The binder covers a surface of 4a-hydroxytetrahydrobiopterin dehydratase from Alicyclobacillus made up of one face of a helix, the exposed edge of a β-sheet and the neighbouring loops. All structures and outcomes here come from modelling, so experiments might show different effects on binding.

Target sequence: MDTPVIEEVLQEWLQEHRDWSRQDKRIRKRFRFKTFPESIQFVNQVAEIAEEHNHHPFIQIDFRVVTLELTSWHARGITVLDLQLADKYDALVED

Starting minibinder, 79 residues: MKKYEDMTPEEREELKQKLLEEALKGLQPFIELMSKKGGDGPPEVTVKIRFYPTPPETDEDIDNEDNVLFEHTLRVKRN

Predicted structure:
């Protein structure tokens, strides 16, 4: 059975990923784009990663801002997979 | 483009439909991907889409639901 990461691991990860925040048992980041089509393209790219790993984030689109929230329902918290996927989503918008 | 506050109720409804249609058109790859892989994985994938009379700029703009013109939850059931 998957378990949530140890609190110390999560806090260390958040210190190195300051654009991500924790809200209870979820991590969240808002990705900002210059145009609406770019925000939509990002969501389509997120979809491909989510399908590959069979682990889907909560996705909210507010025009040029996309909010992703990650958690593992079955583990009742944030797992290593959530953190690994967060890194992959960051890679979509990094240089 | 005519400001939203200057629109009739009929013009506002037509605008809302056009905005939704454009967003869903752009999300066609998302919809097709989720539908084709629907034999495995979760039974439903969702995306919440919110529309604004003016583009939100800050987290406070987004967190204040009173700013939202309307929202649509795209639900893709997997085959």
């Amino acid at each position: 059975m998957d378990t949530p990461v140890i609190e110390e691991v999560l806090q260390e990860w958040l210190q190195e990923h300051r654009d991500w925040s924790r809200q209870d048992k979820r991590i969240r980041k808002r990705f900002r784009f210059k145009t609406f089509p770019e925000s939509i393209q990002f969501v389509n790219q997120v979809a491909e990663i989510a399908e590959e790993h069979n682990h889907h984030p909560f996705i909210q689109i507010d025009f040029r801002v996309v909010t992703l929230e990650l958690t593992s329902w079955h583990a009742r918290g944030i797992t290593v997979l959530d953190l690994q996927l967060a890194d992959k989503y960051d890679a979509l918008v990094e240089d | 483009m005519k400001k939203y506050e200057d629109m009739t109720p009929e013009e506002r409804e037509e605008l809302k439909q056009k905005l939704l249609e454009e967003a869903l058109k752009g999300l066609q790859p998302f919809i097709e991907l989720m539908s084709k892989k629907g034999g495995d994985g979760p039974p439903e994938v969702t995306v919440k889409i919110r529309f604004y009379p003016t583009p939100p700029e800050t987290d406070e703009d987004i967190d204040n639901e009173d700013n939202v013109l309307f929202e649509h939850t795209l639900r893709v059931k997997r085959n």

The binder's first helix lies along the target helix, its first strand pairs with the sheet edge, and a loop and second helix reach target Arg30 and Arg32. Each design mutates the working design, the best binder so far, and is compared with it.

## Design 1

What does L27I+M34A do in the first helix?

Prediction: The modelled interface deteriorates sharply. Binder Leu27 touches target Ile40 and Val43, whereas isoleucine keeps only Val43. Binder Met34 reaches target Ala47, Glu51 and His56, while alanine just grazes Glu51. Thinner packing probably outweighs new contacts with target Trp73 and Phe58.

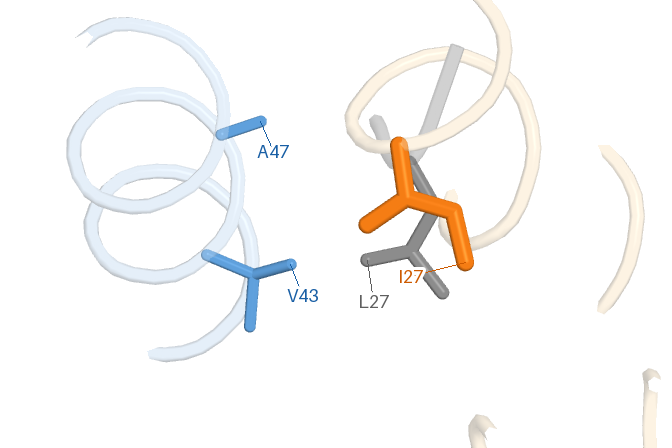
L27I near target Val43 and Ala47, with the old binder overlaid on the new pose (old side chain gray, new orange, target blue). Each close-up shows one of several predicted models, with close polar atoms joined by dashes; a bond that most other predictions lack is treated as absent in the text.

## Design 2

How does P42L+I49M+Y52F+R78K fare?

Prediction: It ranks lower. In the binder's loops, Leu42 loses proline's contact with target His56, and Phe52 lacks the hydroxyl that hydrogen-bonds to target Asp62. Either loss could matter. Binder Met49 preserves the strand's contact with target Ile61, and binder Lys78 keeps the salt bridge to target Glu51 while also touching His56.

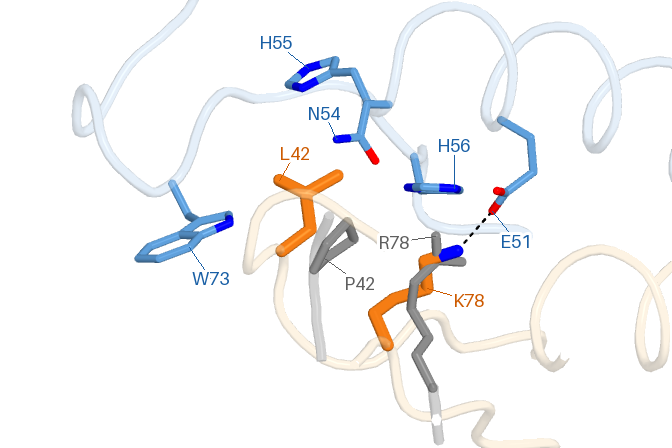
R78K and P42L near target Glu51, His56 and Trp73, with the old binder overlaid on the new pose.

## Design 3

What follows from P29S+D59S, one in each helix?

Prediction: This is expected to be a much weaker binder. Binder Pro29 rests against target Asn44, which serine hardly reaches. Binder Asp59 forms salt bridges with target Arg30 and Arg32; serine hydrogen-bonds to both but cannot offset their charge.

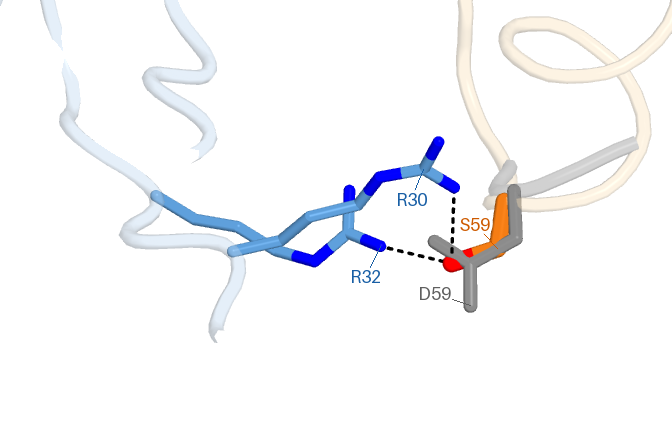
D59S beside target Arg30 and Arg32.

## Design 4

And P29S+E57D?

Prediction: It is inferior by the score. Binder Ser29 again makes little contact with target Asn44, while loop residue Asp57 retains the backbone hydrogen bond to target Arg32. The milder decline suggests that D59S costs more than E57D, though neither is tested alone.

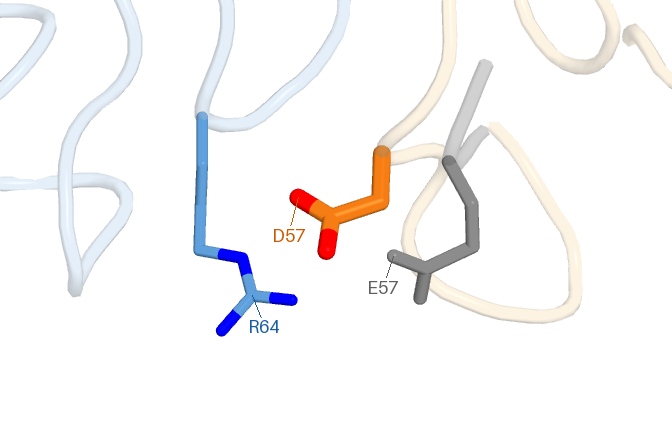
E57D beside target Arg64.

## Design 5

What happens with K48H in the first strand?

Prediction: The modelled interface improves, and K48H is carried forward. Like lysine, binder His48 lies against target Phe58 and Gln60 and shares backbone hydrogen bonds with Ile59 and Ile61. A flat ring may suit this surface, but the contacts do not explain the gain; binder Asp59 even loses some packing against target Arg30.

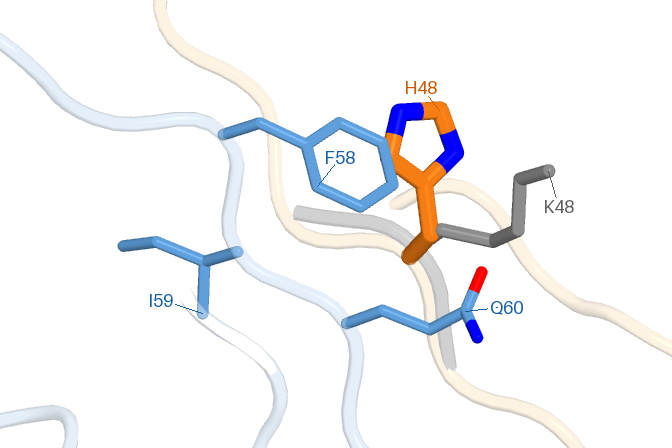
K48H beside target Phe58, Ile59 and Gln60.

## Design 6

Where does L27I+P29K+R50Q+P55N land?

Prediction: It ranks far lower, with no reliable binding pose. The mutations replace the binder residues touching target Ile40 and Val43 (Leu27), Asn44 (Pro29) and Phe63 (Pro55), and remove the charge that binder Arg50 pairs with target Asp62. Their separate effects cannot be told apart.

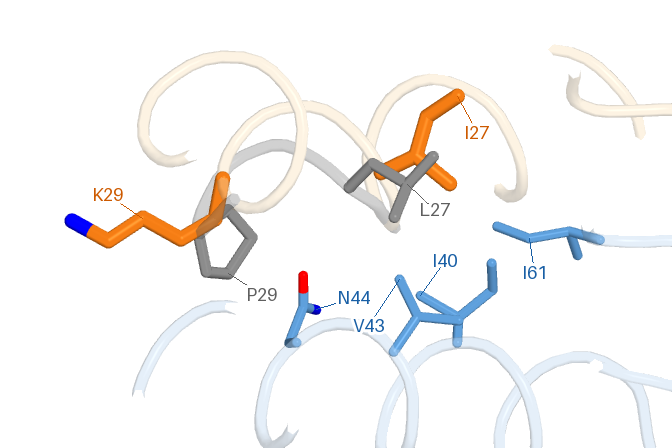
L27I and P29K near target Ile40, Val43, Asn44 and Ile61.

## Design 7

What about K18R+T54Y, in the first helix and a loop?

Prediction: This is expected to be a stronger binder, and both mutations join the working design. Neither position touches the target consistently, before or after. Binder Glu22 gains a contact with target Phe36, so the benefit may be indirect.

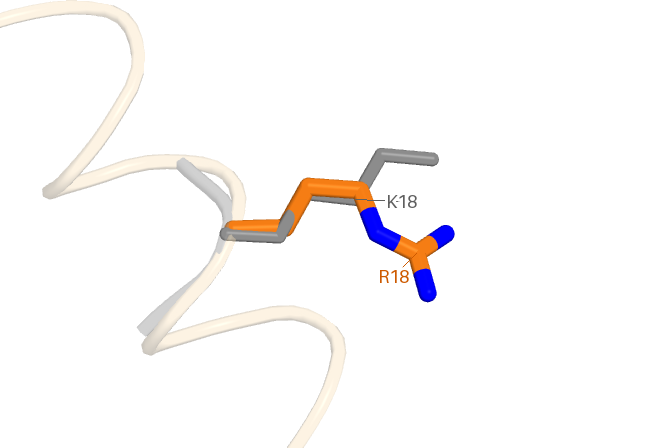
K18R, with no target residue close enough to be drawn.

## Design 8

How does V47A+Y52F compare?

Prediction: It is inferior by the score. On the strand, binder Val47 touches target Ile59 and Ile61, but the smaller alanine reaches only Ile59. Binder Phe52 again rests on target Asp62 without a hydrogen bond. Both losses plausibly contribute.

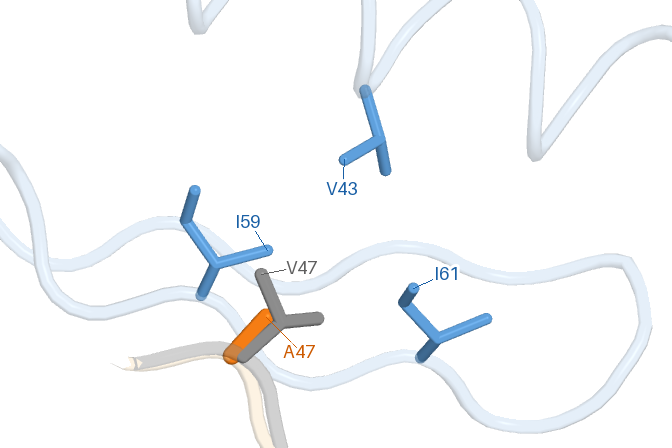
V47A near target Val43, Ile59 and Ile61.

## Design 9

What comes of P29L+P55L?

Prediction: The modelled interface deteriorates severely, and the binder's placement becomes uncertain. Its two prolines had touched target Asn44 and Phe63. Leucine is also nonpolar, but proline's compact ring restrains the backbone, which may help shape the helix and loop.

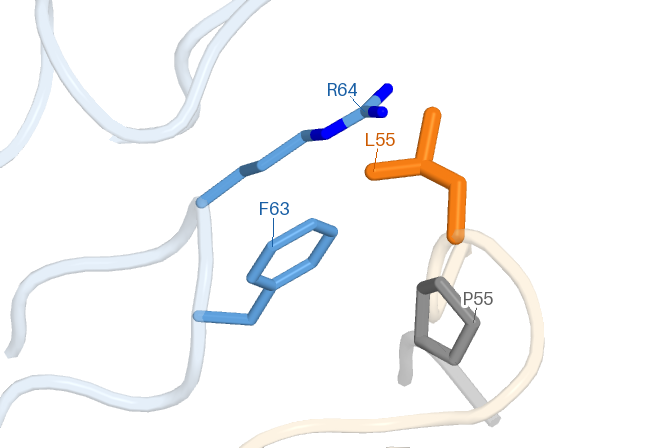
P55L near target Phe63 and Arg64.

## Design 10

What is the effect of G26Y+F30W+L33G+R78V?

Prediction: It ranks far lower, and no dependable pose emerges. Binder Gly26 and Phe30 lie close enough to target Asn44 for backbone hydrogen bonds, so larger rings may crowd the helices. L33G removes a side chain spanning target Ala47, Glu48 and Glu51, and valine cannot replace binder Arg78's salt bridge to Glu51.

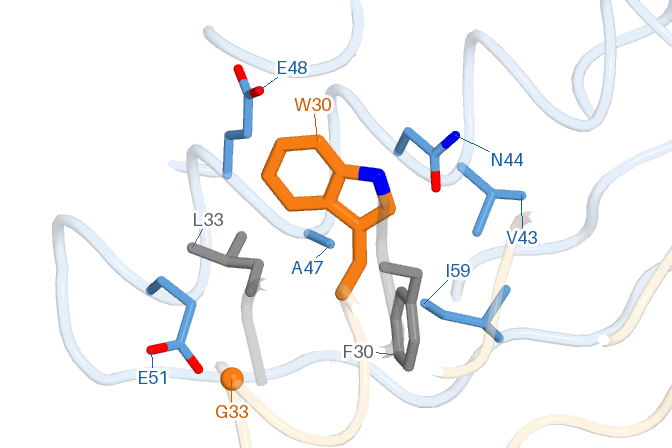
F30W and L33G near target Val43, Asn44, Ala47, Glu48 and Glu51.

## Design 11

How does the loop respond to P55R+E57N?

Prediction: The result is expected to be a weaker binder. Binder Arg55 still touches target Phe63. In the working design, binder Glu57 has a backbone hydrogen bond to target Arg32 and a salt bridge to Arg64; asparagine only brushes them. Losing an acid and adding a base probably suits this positive patch poorly.

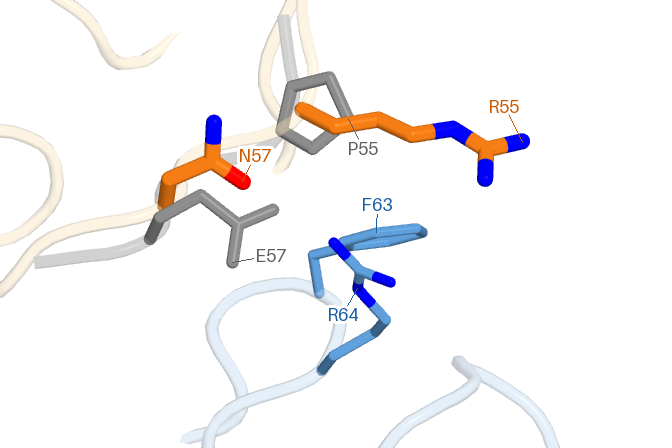
E57N and P55R beside target Phe63 and Arg64.

## Design 12

What does F30W+Y52S+P55Y+D59L bring?

Prediction: It is far inferior by the score. Binder Trp30 keeps phenylalanine's contacts, Tyr55 touches target Phe63 and Arg64, and binder Arg50 gains a backbone hydrogen bond to Phe63. However, binder Ser52 lets go of target Asp62, and binder Leu59 cannot form salt bridges with target Arg30 and Arg32. The bridge from binder Glu57 to target Arg64 also disappears. These polar losses are the likelier cause.

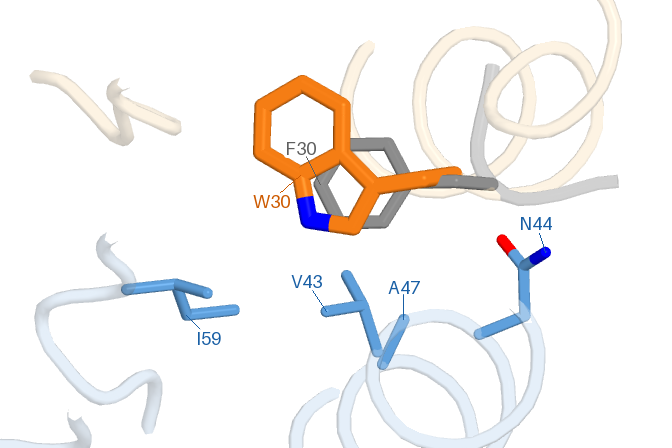
F30W near target Val43, Asn44, Ala47 and Ile59.

## Design 13

Where does A23I+I49V rank?

Prediction: It ranks lower. Binder positions 23 and 49 still touch target Phe36 and Ile61, respectively. Binder Met34 gains a contact with target Glu51, but binder Glu22 leaves Phe36 and Pro56 leaves target Phe63. The bulkier Ile23 may shift how the helix sits.

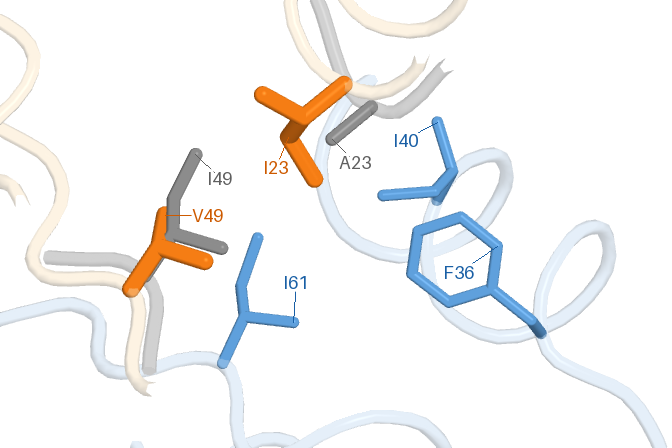
A23I and I49V near target Phe36, Ile40 and Ile61.

## Design 14

And A23I+V47A?

Prediction: The modelled interface deteriorates greatly. Binder Ile23 now reaches target Ile40 as well as Phe36, yet the surrounding shifts of design 13 recur, and binder Ala47 again misses target Ile61. Extra bulk on the helix does not appear to make up for a gap at the strand.

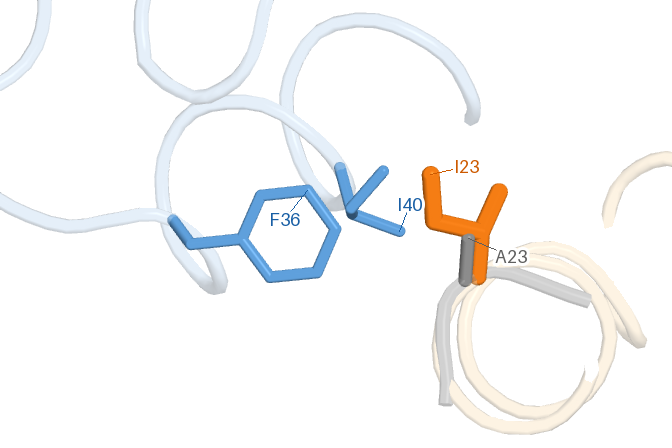
A23I beside target Phe36 and Ile40.

## Design 15

What happens with G38S+D40N+I49M+E71T?

Prediction: It is superior by the score and becomes the working design. Binder loop residues Ser38 and Asn40 now lightly touch target Asn54, with Ser38 also grazing Glu51. Binder Met49 stays on target Ile61, while Thr71, in the second strand, has no lasting contact. Binder Arg78 gains a hydrogen bond to target His56, though binder Arg50 comes near the like-charged target Arg30. No single mutation can be credited, and I49M also appeared in the lower-ranked design 2.

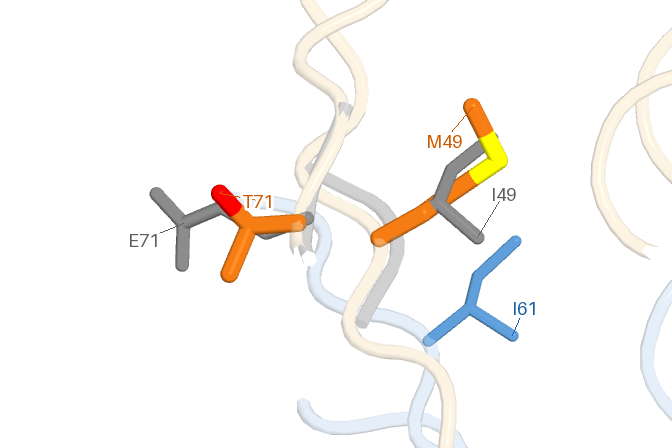
I49M and E71T, with target Ile61.

## Design 16

What does F30V do on its own?

Prediction: This is expected to be a weaker binder. Binder Val30 keeps the backbone hydrogen bond to target Asn44 and touches Ala47, but no longer reaches Val43. Binder Leu33 and Met34 also lose target Ala47, and Met34 loses His56, despite new contacts elsewhere. The phenylalanine ring seems to fill the space between the helices and position its neighbours.

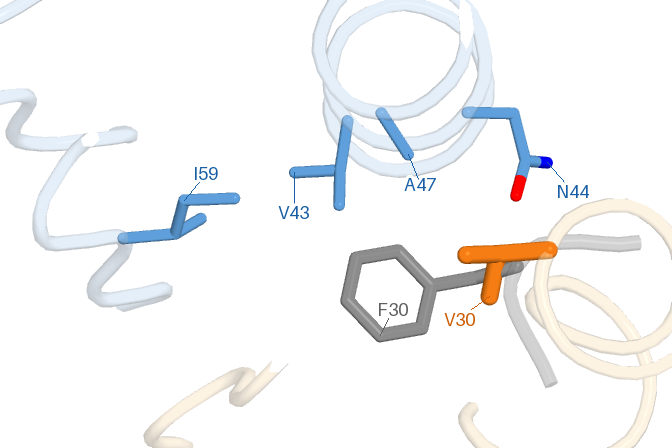
F30V near target Val43, Asn44, Ala47 and Ile59.

## What the target asks of a binder

The best overall is design 15, carrying K18R+G38S+D40N+K48H+I49M+T54Y+E71T. It ranks far higher than the starting binder, and its interface is predicted with confidence.

Final sequence: MKKYEDMTPEEREELKQRLLEEALKGLQPFIELMSKKSGNGPPEVTVHMRFYPYPPETDEDIDNEDNVLFTHTLRVKRN

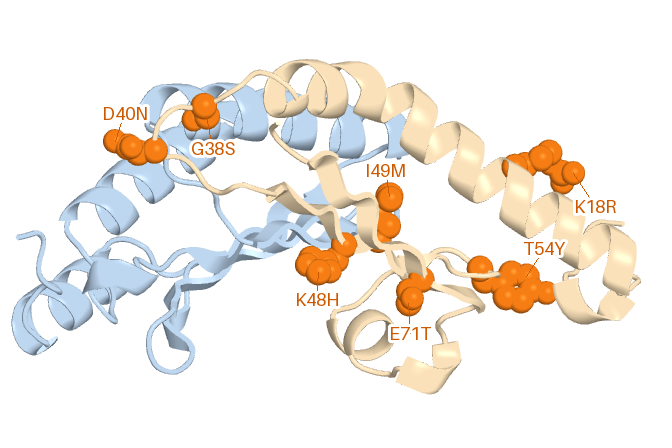
The final complex, with the target pale blue, the binder pale orange and side chains that differ from the start as orange spheres.

Along the target helix, from Phe36 to Glu51, the predictions favor closely fitted, mostly nonpolar binder residues: small Ala23 and Gly26, then Leu27, Pro29, Phe30, Leu33 and Met34. At the sheet edge, they favor backbone pairing with target Ile59 and Ile61, supported by binder Val47 and Met49, with His48 over target Phe58.

Around this core, they favor complementary polar groups: binder Arg50 and Tyr52 at target Asp62, binder Arg78 at target Glu51, and binder Glu57, Asp59 and Asp63 facing target Arg30, Arg32 and Arg64.

The predictions discourage shrinking binder positions 30, 34 or 47, enlarging Ala23, replacing Pro29 or Pro55, and removing Tyr52's hydroxyl or the acids at 57 and 59. Only K48H and F30V are tested alone, so the other preferences are inferred from combined mutations and their contacts.